Designing a minibinder against a DUF2513 domain-containing protein

The target is a DUF2513 domain-containing protein from Limosilactobacillus equigenerosi, and the sequence shown may be only one domain of it.

Target sequence: MKLNPDCIRDLLLRVEETTDFTTSATPSNFRPLLDKYSGNEILYHLKQCEQSGLIEIKFTAGYSFIIRDLTPAGHNFLANIRQIDNWSKIKDRAKKVGSFSLDVLKSIAVDVITKKLN

Starting binder: DDIEEVIEIIKEIKESKNQSLTVVILLDEVMELLDEYLSSNPEEKEEIIEEIEEVLEEIYEEIEQ

Folding the sequences together gives this model.
């Protein structure tokens, strides 16, 4: 399945919104995303977030899961992609490079933010 | 009685081999509504059962695709 960067951003925003020190996210917390993404697309992108170290997730039987939080890396990445103007620039540059891998998105996000700070 | 029918439907869905993350998401919502049902008053129970039935219909539509 091809990486969908908007799905990644929507997932990370939803994890931030639905988790805190005492509250973990469960599958029902992602029902609103079914309007935009299939269950298979959500599952694929959750696994991509896990493999990239962005979320603290435990998969359980039958494709169920518990998400405890964003990782520190997840918080940092989300901070870089949160604003819609920055996100549009990040996606445009990733498209021109021809890659939407999470590693490429992370690198481009840092570069876009660093240029704004300077 | 209505709740007993819901519980039997949930058991049938869980025994189904055609579970997707879409079904997992919807079934997790049904389980949360059941927990809410147990602690609700009679008027709330009626509303919660209707909500559960709507989600179960959505699950069946998903399975039939």
């Amino acid at each position: 399945m091809k990486l969908n960067p908007d799905c990644i951003r929507d997932l990370l925003l939803r994890v931030e919104e639905t988790t805190d020190f005492t509250t973990s996210a469960t599958p029902s917390n992602f029902r609103p995303l079914l309007d935009k993404y299939s269950g298979n697309e959500i599952l694929y992108h959750l696994k991509q977030c896990e493999q990239s170290g962005l979320i603290e997730i435990k998969f359980t039987a039958g494709y169920s899961f518990i998400i405890r939080d964003l990782t520190p890396a997840g918080h940092n990445f989300l901070a870089n992609i949160r604003q819609i103007d920055n996100w549009s620039k990040i996606k445009d540059r990733a498209k021109k490079v021809g890659s939407f891998s999470l590693d490429v998105l992370k690198s481009i996000a840092v570069d876009v933010i660093t240029k704004k700070l300077n | 009685d209505d709740i007993e029918e819901v519980i039997e439907i949930i058991k049938e869905i869980k025994e189904s081999k055609n579970q997707s993350l879409t079904v997992v998401i919807l079934l997790d919502e049904v389980m949360e509504l059941l927990d809410e049902y147990l602690s609700s008053n009679p008027e709330e129970k009626e509303e919660i059962i209707e909500e559960i039935e709507e989600v179960l219909e959505e699950i069946y539509e998903e399975i039939e695709q």

Every structure and every binding outcome below is computed; nobody has measured these affinities in an experiment.

Q: The starting design is the current lead. Assume Thr22Asp is introduced in the binder's second helix. Is binding to the target predicted to drop?

A: Yes, it's predicted to drop. In the lead, the binder's Thr22 rests against the target's Leu34, and its side chain hydrogen-bonds to the backbone of the target's Gly39. The model doesn't settle on a reliable pose for Asp22, so its new contacts can't be read. A likely reason is that a charged side chain suits the greasy Leu34 poorly. The edit is dropped.

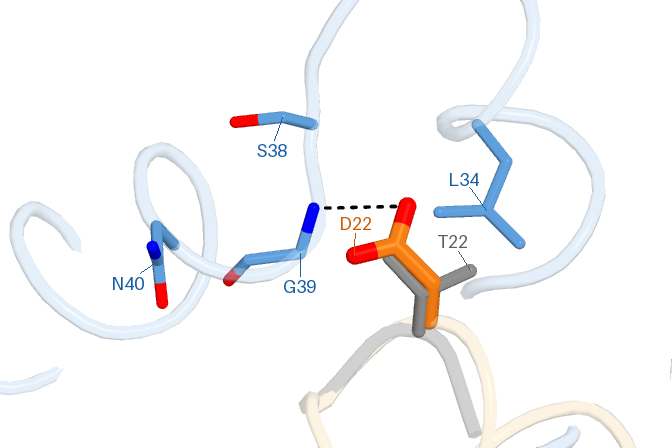
Close-up of Thr22Asp, with the old side chain in gray, the new one in orange and the target's Leu34, Ser38, Gly39 and Asn40 in blue. Each close-up shows one of several predicted models, with close polar atoms joined by dashes; only those that persist from model to model count as bonds in the text.

Q: Is Ile25Phe, one turn further along the same helix, an upgrade over the current lead for binding?

A: No, it's a downgrade, and a large one by prediction. The binder's Ile25 sits among the target's Pro27, Phe30, Arg31 and Leu34, a mostly nonpolar neighborhood. Phe25 is nonpolar too, so greasiness alone isn't enough here. Its larger ring may simply not fit the space that Ile fills, though the variant's own placement is too uncertain to show this. Ile25 stays.

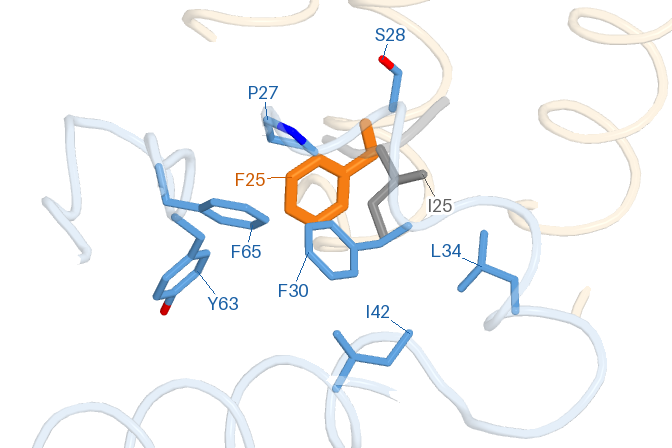
Close-up of Ile25Phe, laid onto the earlier pose, near the target's Pro27, Phe30, Leu34 and Ile42.

Q: Claim: the Glu29His variant, again changed in the second helix, is a better binder than the current lead. Agree or disagree?

A: Disagree; it's predicted to bind worse. The binder's Glu29 lies against the target's Arg31 and forms a salt bridge with it. His29 has no negative charge to offer, which probably costs the design that attraction. No dependable pose is available for the new side chain. The lead keeps Glu29.

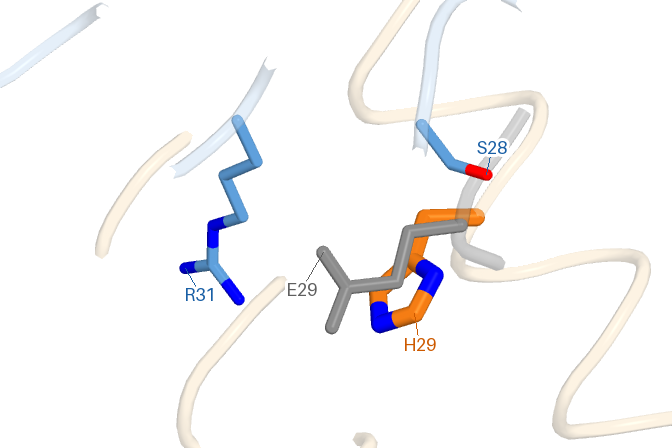
Close-up of Glu29His, laid onto the earlier pose, with the target's Ser28 and Arg31.

Q: The next round combines Thr22Arg, Leu26Asp and Glu32Gln, all in the second helix. For this variant, indicate the direction of any change in binding to the target.

A: Downward: predicted binding deteriorates. Before the edits, the binder's Thr22 touches the target's Leu34 and hydrogen-bonds to the backbone of Gly39, Leu26 packs against Arg31, and Glu32 hydrogen-bonds to Ser28. The modelled replacements have no trustworthy positions. Putting charges at 22 and 26 in place of smaller or greasier side chains may be part of the trouble, but the round can't divide the blame among its edits. None is kept.

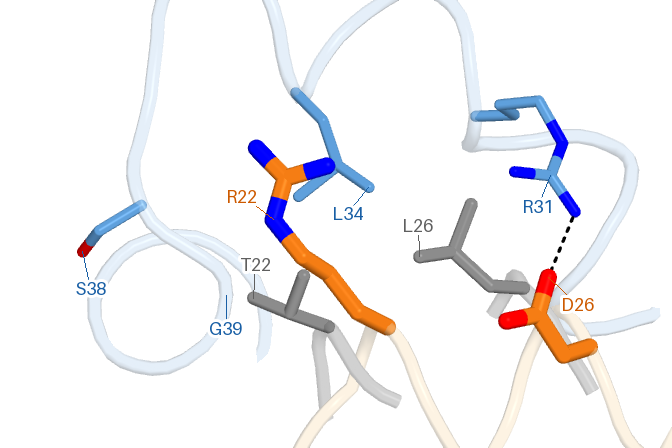
Close-up of Thr22Arg and Leu26Asp, with the target's Arg31, Leu34, Ser38 and Gly39.

Q: Assume Leu26Thr and Glu29Gln are introduced together. Is binding to the target predicted to drop?

A: Yes, predicted to drop, and by a lot. Both original side chains lean on the target's Arg31: the binder's Leu26 by packing, Glu29 by packing and a salt bridge. Gln29 is close to Glu in size but uncharged, so the lost charge is a plausible factor. Leu26Thr changes at the same time, however, and the pose is unclear, so neither edit can be singled out. The lead is unchanged.

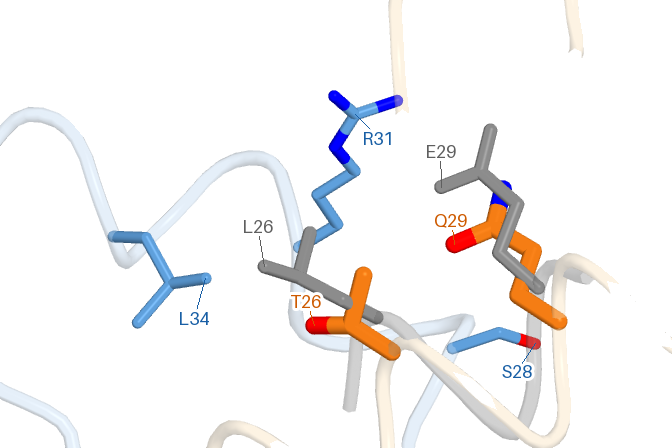
Close-up of Leu26Thr and Glu29Gln, laid onto the earlier pose, with the target's Ser28, Arg31 and Leu34.

Q: Is the combination of Ile25Thr and Asp28Asn in the second helix with Val55Met in the third an upgrade over the current lead for binding?

A: No, it's a downgrade, with predicted binding far worse. The binder's Ile25 fills the nonpolar patch described earlier. Asp28 hydrogen-bonds to the target's Thr26 and Ser28, including the backbone of Ser28, and packs on Pro27. Val55 makes only slight contact with Arg31. Thr25 is smaller and more polar than Ile, which may weaken the patch, but three edits arrive at once and the model leaves their contacts undefined. All three are discarded.

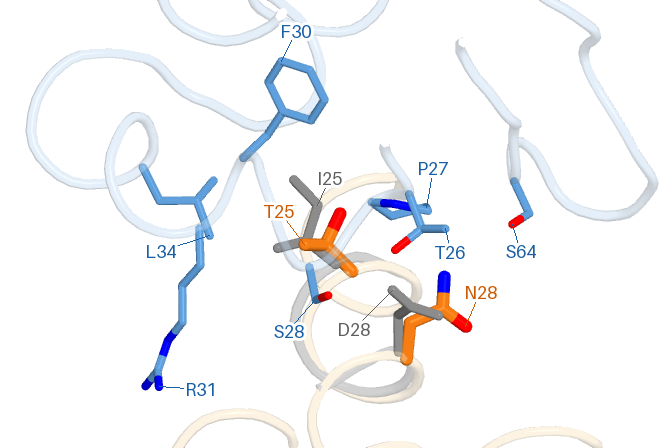
Close-up of Ile25Thr and Asp28Asn, laid onto the earlier pose, with the target's Thr26, Pro27, Ser28 and Phe30 among the neighbors.

Q: Claim: the variant carrying Glu29Arg and Glu32Ala is a better binder than the current lead. Agree or disagree?

A: Disagree; it's predicted to bind much worse. The binder's Glu29 pairs with the target's Arg31, and Glu32 hydrogen-bonds to Ser28. Arg29 would bring a positive charge toward another positive charge, a likely source of repulsion, while Ala32 can't make a side-chain hydrogen bond. How much each contributes is unknown, and the new pose is not reliable. Both glutamates remain in the lead.

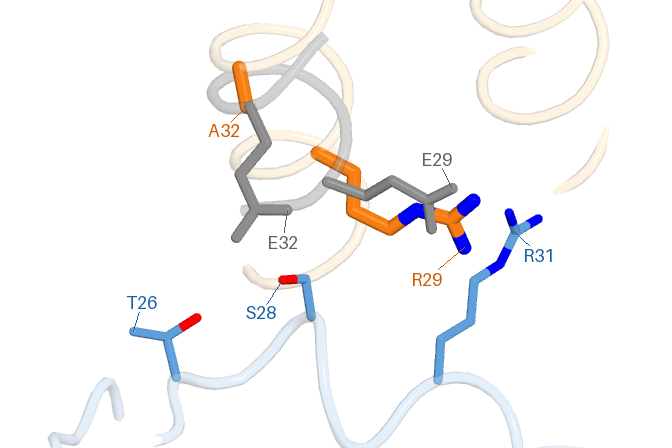
Close-up of Glu29Arg and Glu32Ala, laid onto the earlier pose, with the target's Thr26, Ser28 and Arg31.

Q: Now Glu29Lys is tried alone. For this variant, indicate the direction of any change in binding to the target.

A: Downward: binding deteriorates sharply in the prediction. With nothing else altered, the loss belongs to this position. The binder's Glu29 has a salt bridge to the target's Arg31, and Lys29 swaps the attracting charge for a like one, which probably explains the fall. The exact placement of Lys29 remains unresolved. Glu29 stays.

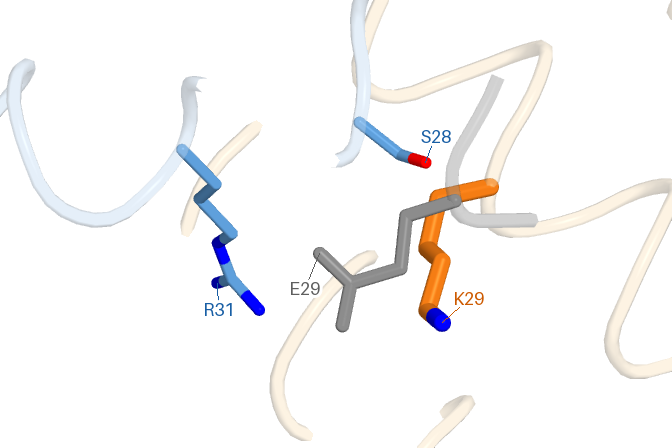
Close-up of Glu29Lys, laid onto the earlier pose, with the target's Ser28 and Arg31.

Q: Assume Thr22Val, Glu29Leu and, in the third helix, Glu58Tyr are introduced. Is binding to the target predicted to drop?

A: Yes, predicted to drop, again by a large margin. The binder's Glu29 and Glu58 each form a salt bridge with the target's Arg31, and Thr22 hydrogen-bonds to the backbone of Gly39. The edits remove both acids, so Arg31 probably loses much of its charge pairing. Val22 also can't hydrogen-bond through its side chain. The separate costs can't be told apart, nor can the new contacts be seen with confidence. The lead stands.

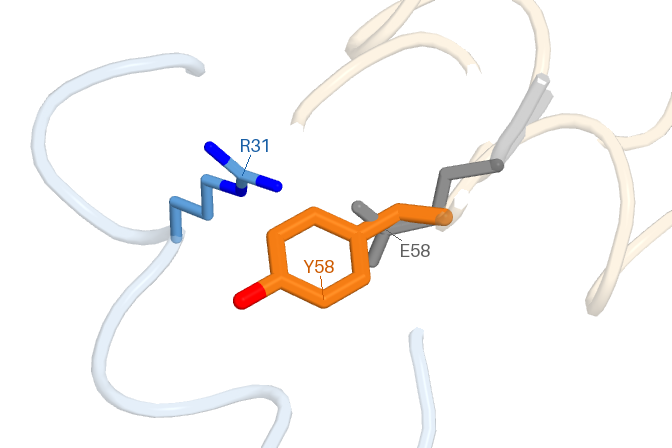
Close-up of Glu58Tyr, laid onto the earlier pose, with the target's Arg31.

Q: Is the set Ile25Val, Asp28Asn and Glu29Arg an upgrade over the current lead for binding?

A: No, it's a downgrade, and predicted binding falls far. The edits touch three busy neighbors on the second helix: the binder's Ile25 in its nonpolar patch, Asp28 with its hydrogen bonds to the target's Thr26 and Ser28, and Glu29 with its salt bridge to Arg31. Arg29 again sets like charge against Arg31, a probable contributor. Whether Val25 or Asn28 also hurts can't be separated, and the model gives no firm pose. Nothing is carried forward.

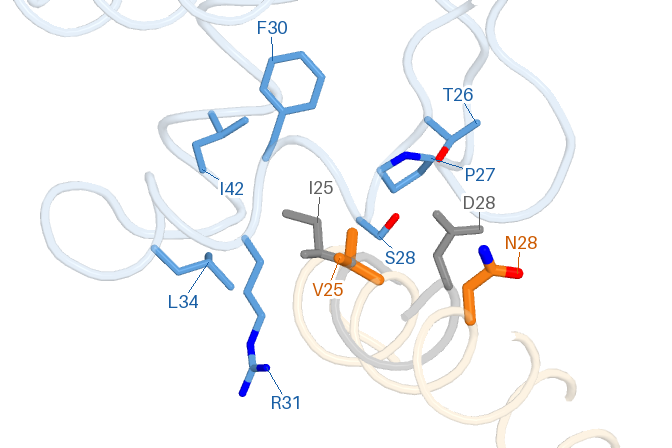
Close-up of Ile25Val and Asp28Asn, laid onto the earlier pose, with the target's Thr26, Pro27, Ser28 and Ile42 among the neighbors.

Q: Claim: the variant with Leu21Pro, Val24Thr and Glu29Asp is a better binder than the current lead. Agree or disagree?

A: Agree, it's predicted to bind better. The binder's Pro21 still packs on the target's Gly39 and Leu43, exchanging Ile42 and Phe65 for Asn40 and Tyr63. Thr24 gives up Pro27 but keeps Tyr63 and Ser64, and its side chain adds a hydrogen bond to the backbone of Gly62. Asp29 keeps the salt bridge to Arg31 and also touches Ser28. Retaining the acid while gaining a polar contact may help, though no single edit can claim the gain. All three join the current lead.

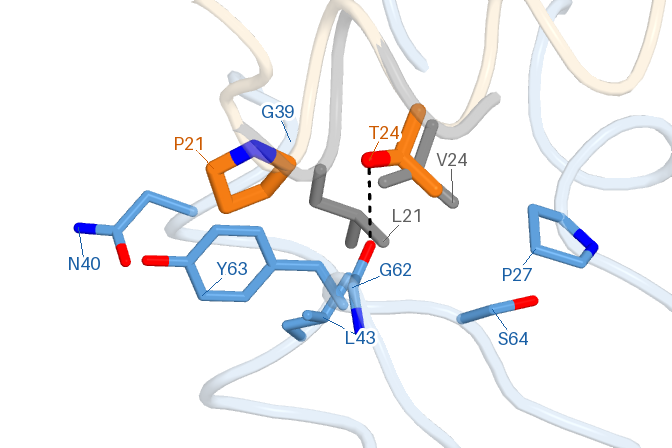
Close-up of Leu21Pro and Val24Thr, with the target's Gly39, Leu43, Gly62, Tyr63 and Ser64 among the neighbors.

Q: Next come Met31Leu and Glu32Gln, both on the second helix. For this variant, indicate the direction of any change in binding to the target.

A: Upward: predicted binding improves. Neither edited position does much directly: residue 31 has no steady target contact before or after, and residue 32 only grazes the target's Ser28. The visible changes are elsewhere. The binder's Lys14 gains a hydrogen bond to Ser64, and Glu15 packs on Ala61 and pairs backbone to backbone with Gly62. Thr24 loses its bond to Gly62, and Asp28 loses one of its bonds to Ser28. The new first-helix contacts may outweigh those losses, but which edit matters is unclear. Both are carried forward.

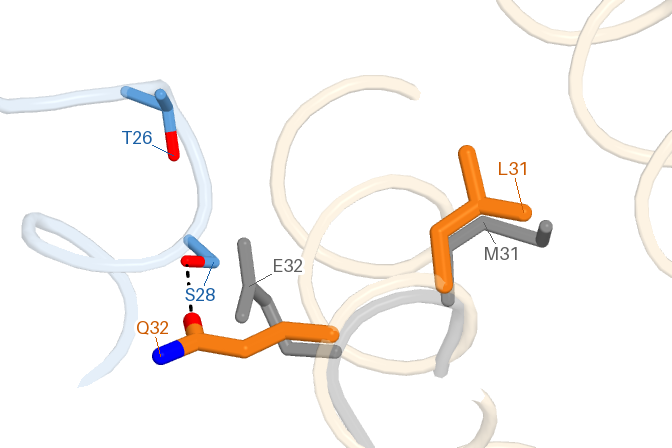
Close-up of Met31Leu and Glu32Gln, with the target's Thr26 and Ser28.

Q: Assume Pro21Met is introduced into the new lead. Is binding to the target predicted to drop?

A: Yes, predicted to drop, and heavily. The binder's Met21 still packs on the target's Gly39, Leu43 and Tyr63, trading Asn40 for Phe65. Elsewhere, Lys17 lets go of Tyr63, while Thr24 gains Pro27 and Asp28 regains a hydrogen bond to Ser28. On paper that is close to an even exchange, so the contacts don't account for so large a loss. Pro21 remains.

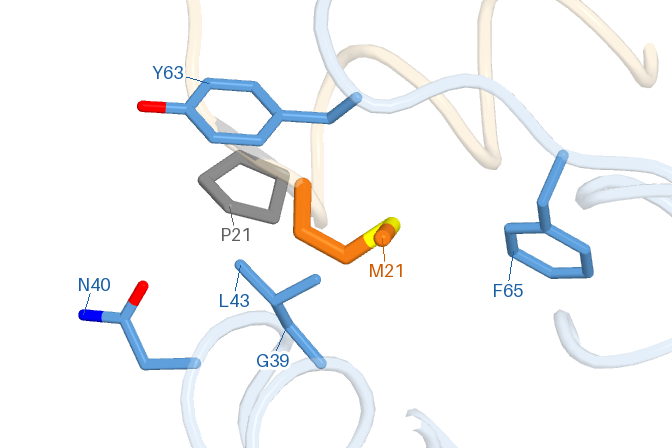
Close-up of Pro21Met, with the target's Gly39, Asn40, Leu43, Tyr63 and Phe65.

Q: Is Asp28Glu, which keeps the charge but lengthens the side chain, an upgrade over the current lead for binding?

A: No, it's a downgrade by prediction. The binder's Asp28 hydrogen-bonds to the target's Thr26 and to the backbone of Ser28, and it packs on Pro27 and Ser28. Glu28 keeps only Pro27 from that set and bonds to Ser64 instead. The first-helix contacts of Lys14 with Ser64, and of Glu15 with Ala61 and Gly62, also vanish. The extra length is the likely culprit, since the charge is the same. Asp28 stays.

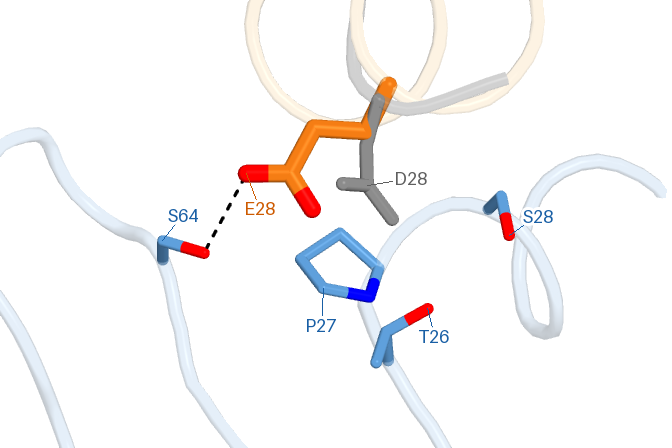
Close-up of Asp28Glu, with the target's Thr26, Pro27, Ser28 and Ser64.

Q: Claim: the Leu33Lys variant is a better binder than the current lead. Agree or disagree?

A: Agree, it's predicted to bind better. The contacts don't explain why. The binder's Leu33 has no steady partner on the target, and Lys33 brings a positive charge near the target's Arg31, which should be mildly unfavorable if anything. The benefit must come from something the contacts don't show. Lys33 is carried forward all the same.

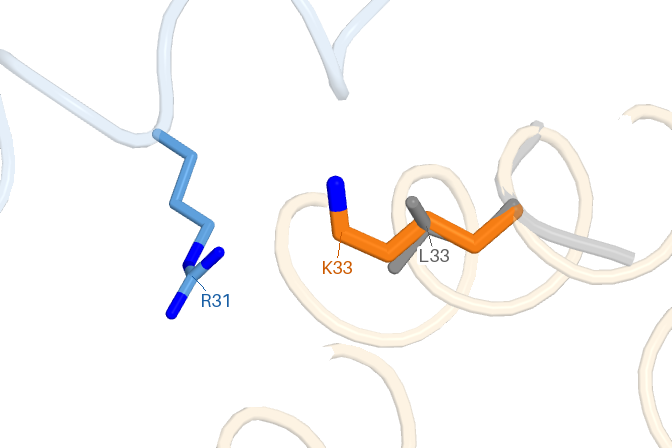
Close-up of Leu33Lys, with the target's Arg31.

Q: The round now turns to Ile13Val in the first helix and Asn18Phe in the loop after it. For this variant, indicate the direction of any change in binding to the target.

A: Downward: predicted binding deteriorates. Neither position has a steady contact with the target, before or after, so the interface offers no reason for the loss, and the two edits can't be separated. Both are dropped.

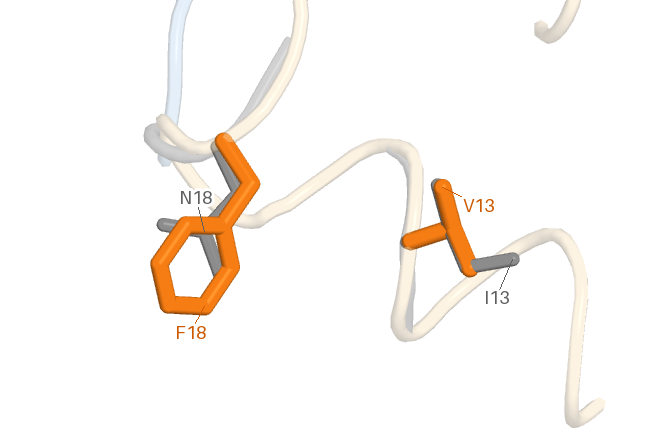
Close-up of Ile13Val and Asn18Phe, with no target residue close enough to be drawn.

The current lead is therefore the overall best. It carries Leu21Pro, Val24Thr, Glu29Asp, Met31Leu, Glu32Gln and Leu33Lys, and it is predicted to bind far better than the starting design.

Final binder: DDIEEVIEIIKEIKESKNQSPTVTILLDDVLQKLDEYLSSNPEEKEEIIEEIEEVLEEIYEEIEQ

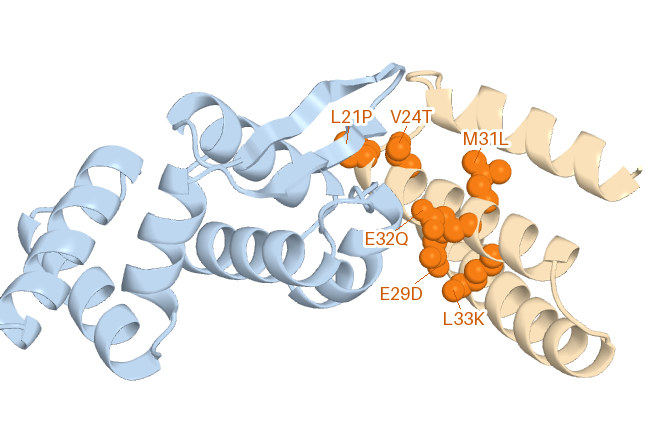
The whole final complex, with the target in pale blue, the binder in pale orange and the side chains that differ from the start as orange spheres.

What does this target want from a binder? The predictions favor a second helix that carries most of the interface, with help from the first and third. The clearest demand is an acid at position 29, facing the target's Arg31. His or Lys there loses when tried alone, every other non-acidic replacement loses in company, and Asp appears in a winning combination. Glu58 also pairs with Arg31 and seems worth keeping, although it was changed only alongside other edits.

Position 28 favors Asp: the longer Glu does worse alone, and Asn appears only in losing combinations. Position 25 favors Ile among the nonpolar residues around Pro27 and Leu34. Phe fails alone, while the evidence against Val and Thr is mixed with other edits. At 22, the small, polar Thr is favored over Asp; Arg and Val lose only in combinations. Leu26 looks useful against Arg31 and Leu34, but its replacements were never tested alone.

Pro21 is strongly favored over Met, for reasons the contacts leave open. Thr24 fits beside Tyr63 and Ser64, though its own share of the gain is unproven. Gln32 appears in both a losing and a winning combination, so its effect depends on its company or is small. Lys33 helps without a visible reason, and that shouldn't be read as a license to put positive charge at 29. The main things to avoid are losing the acid that faces Arg31, adding bulk at 25 and lengthening the side chain at 28.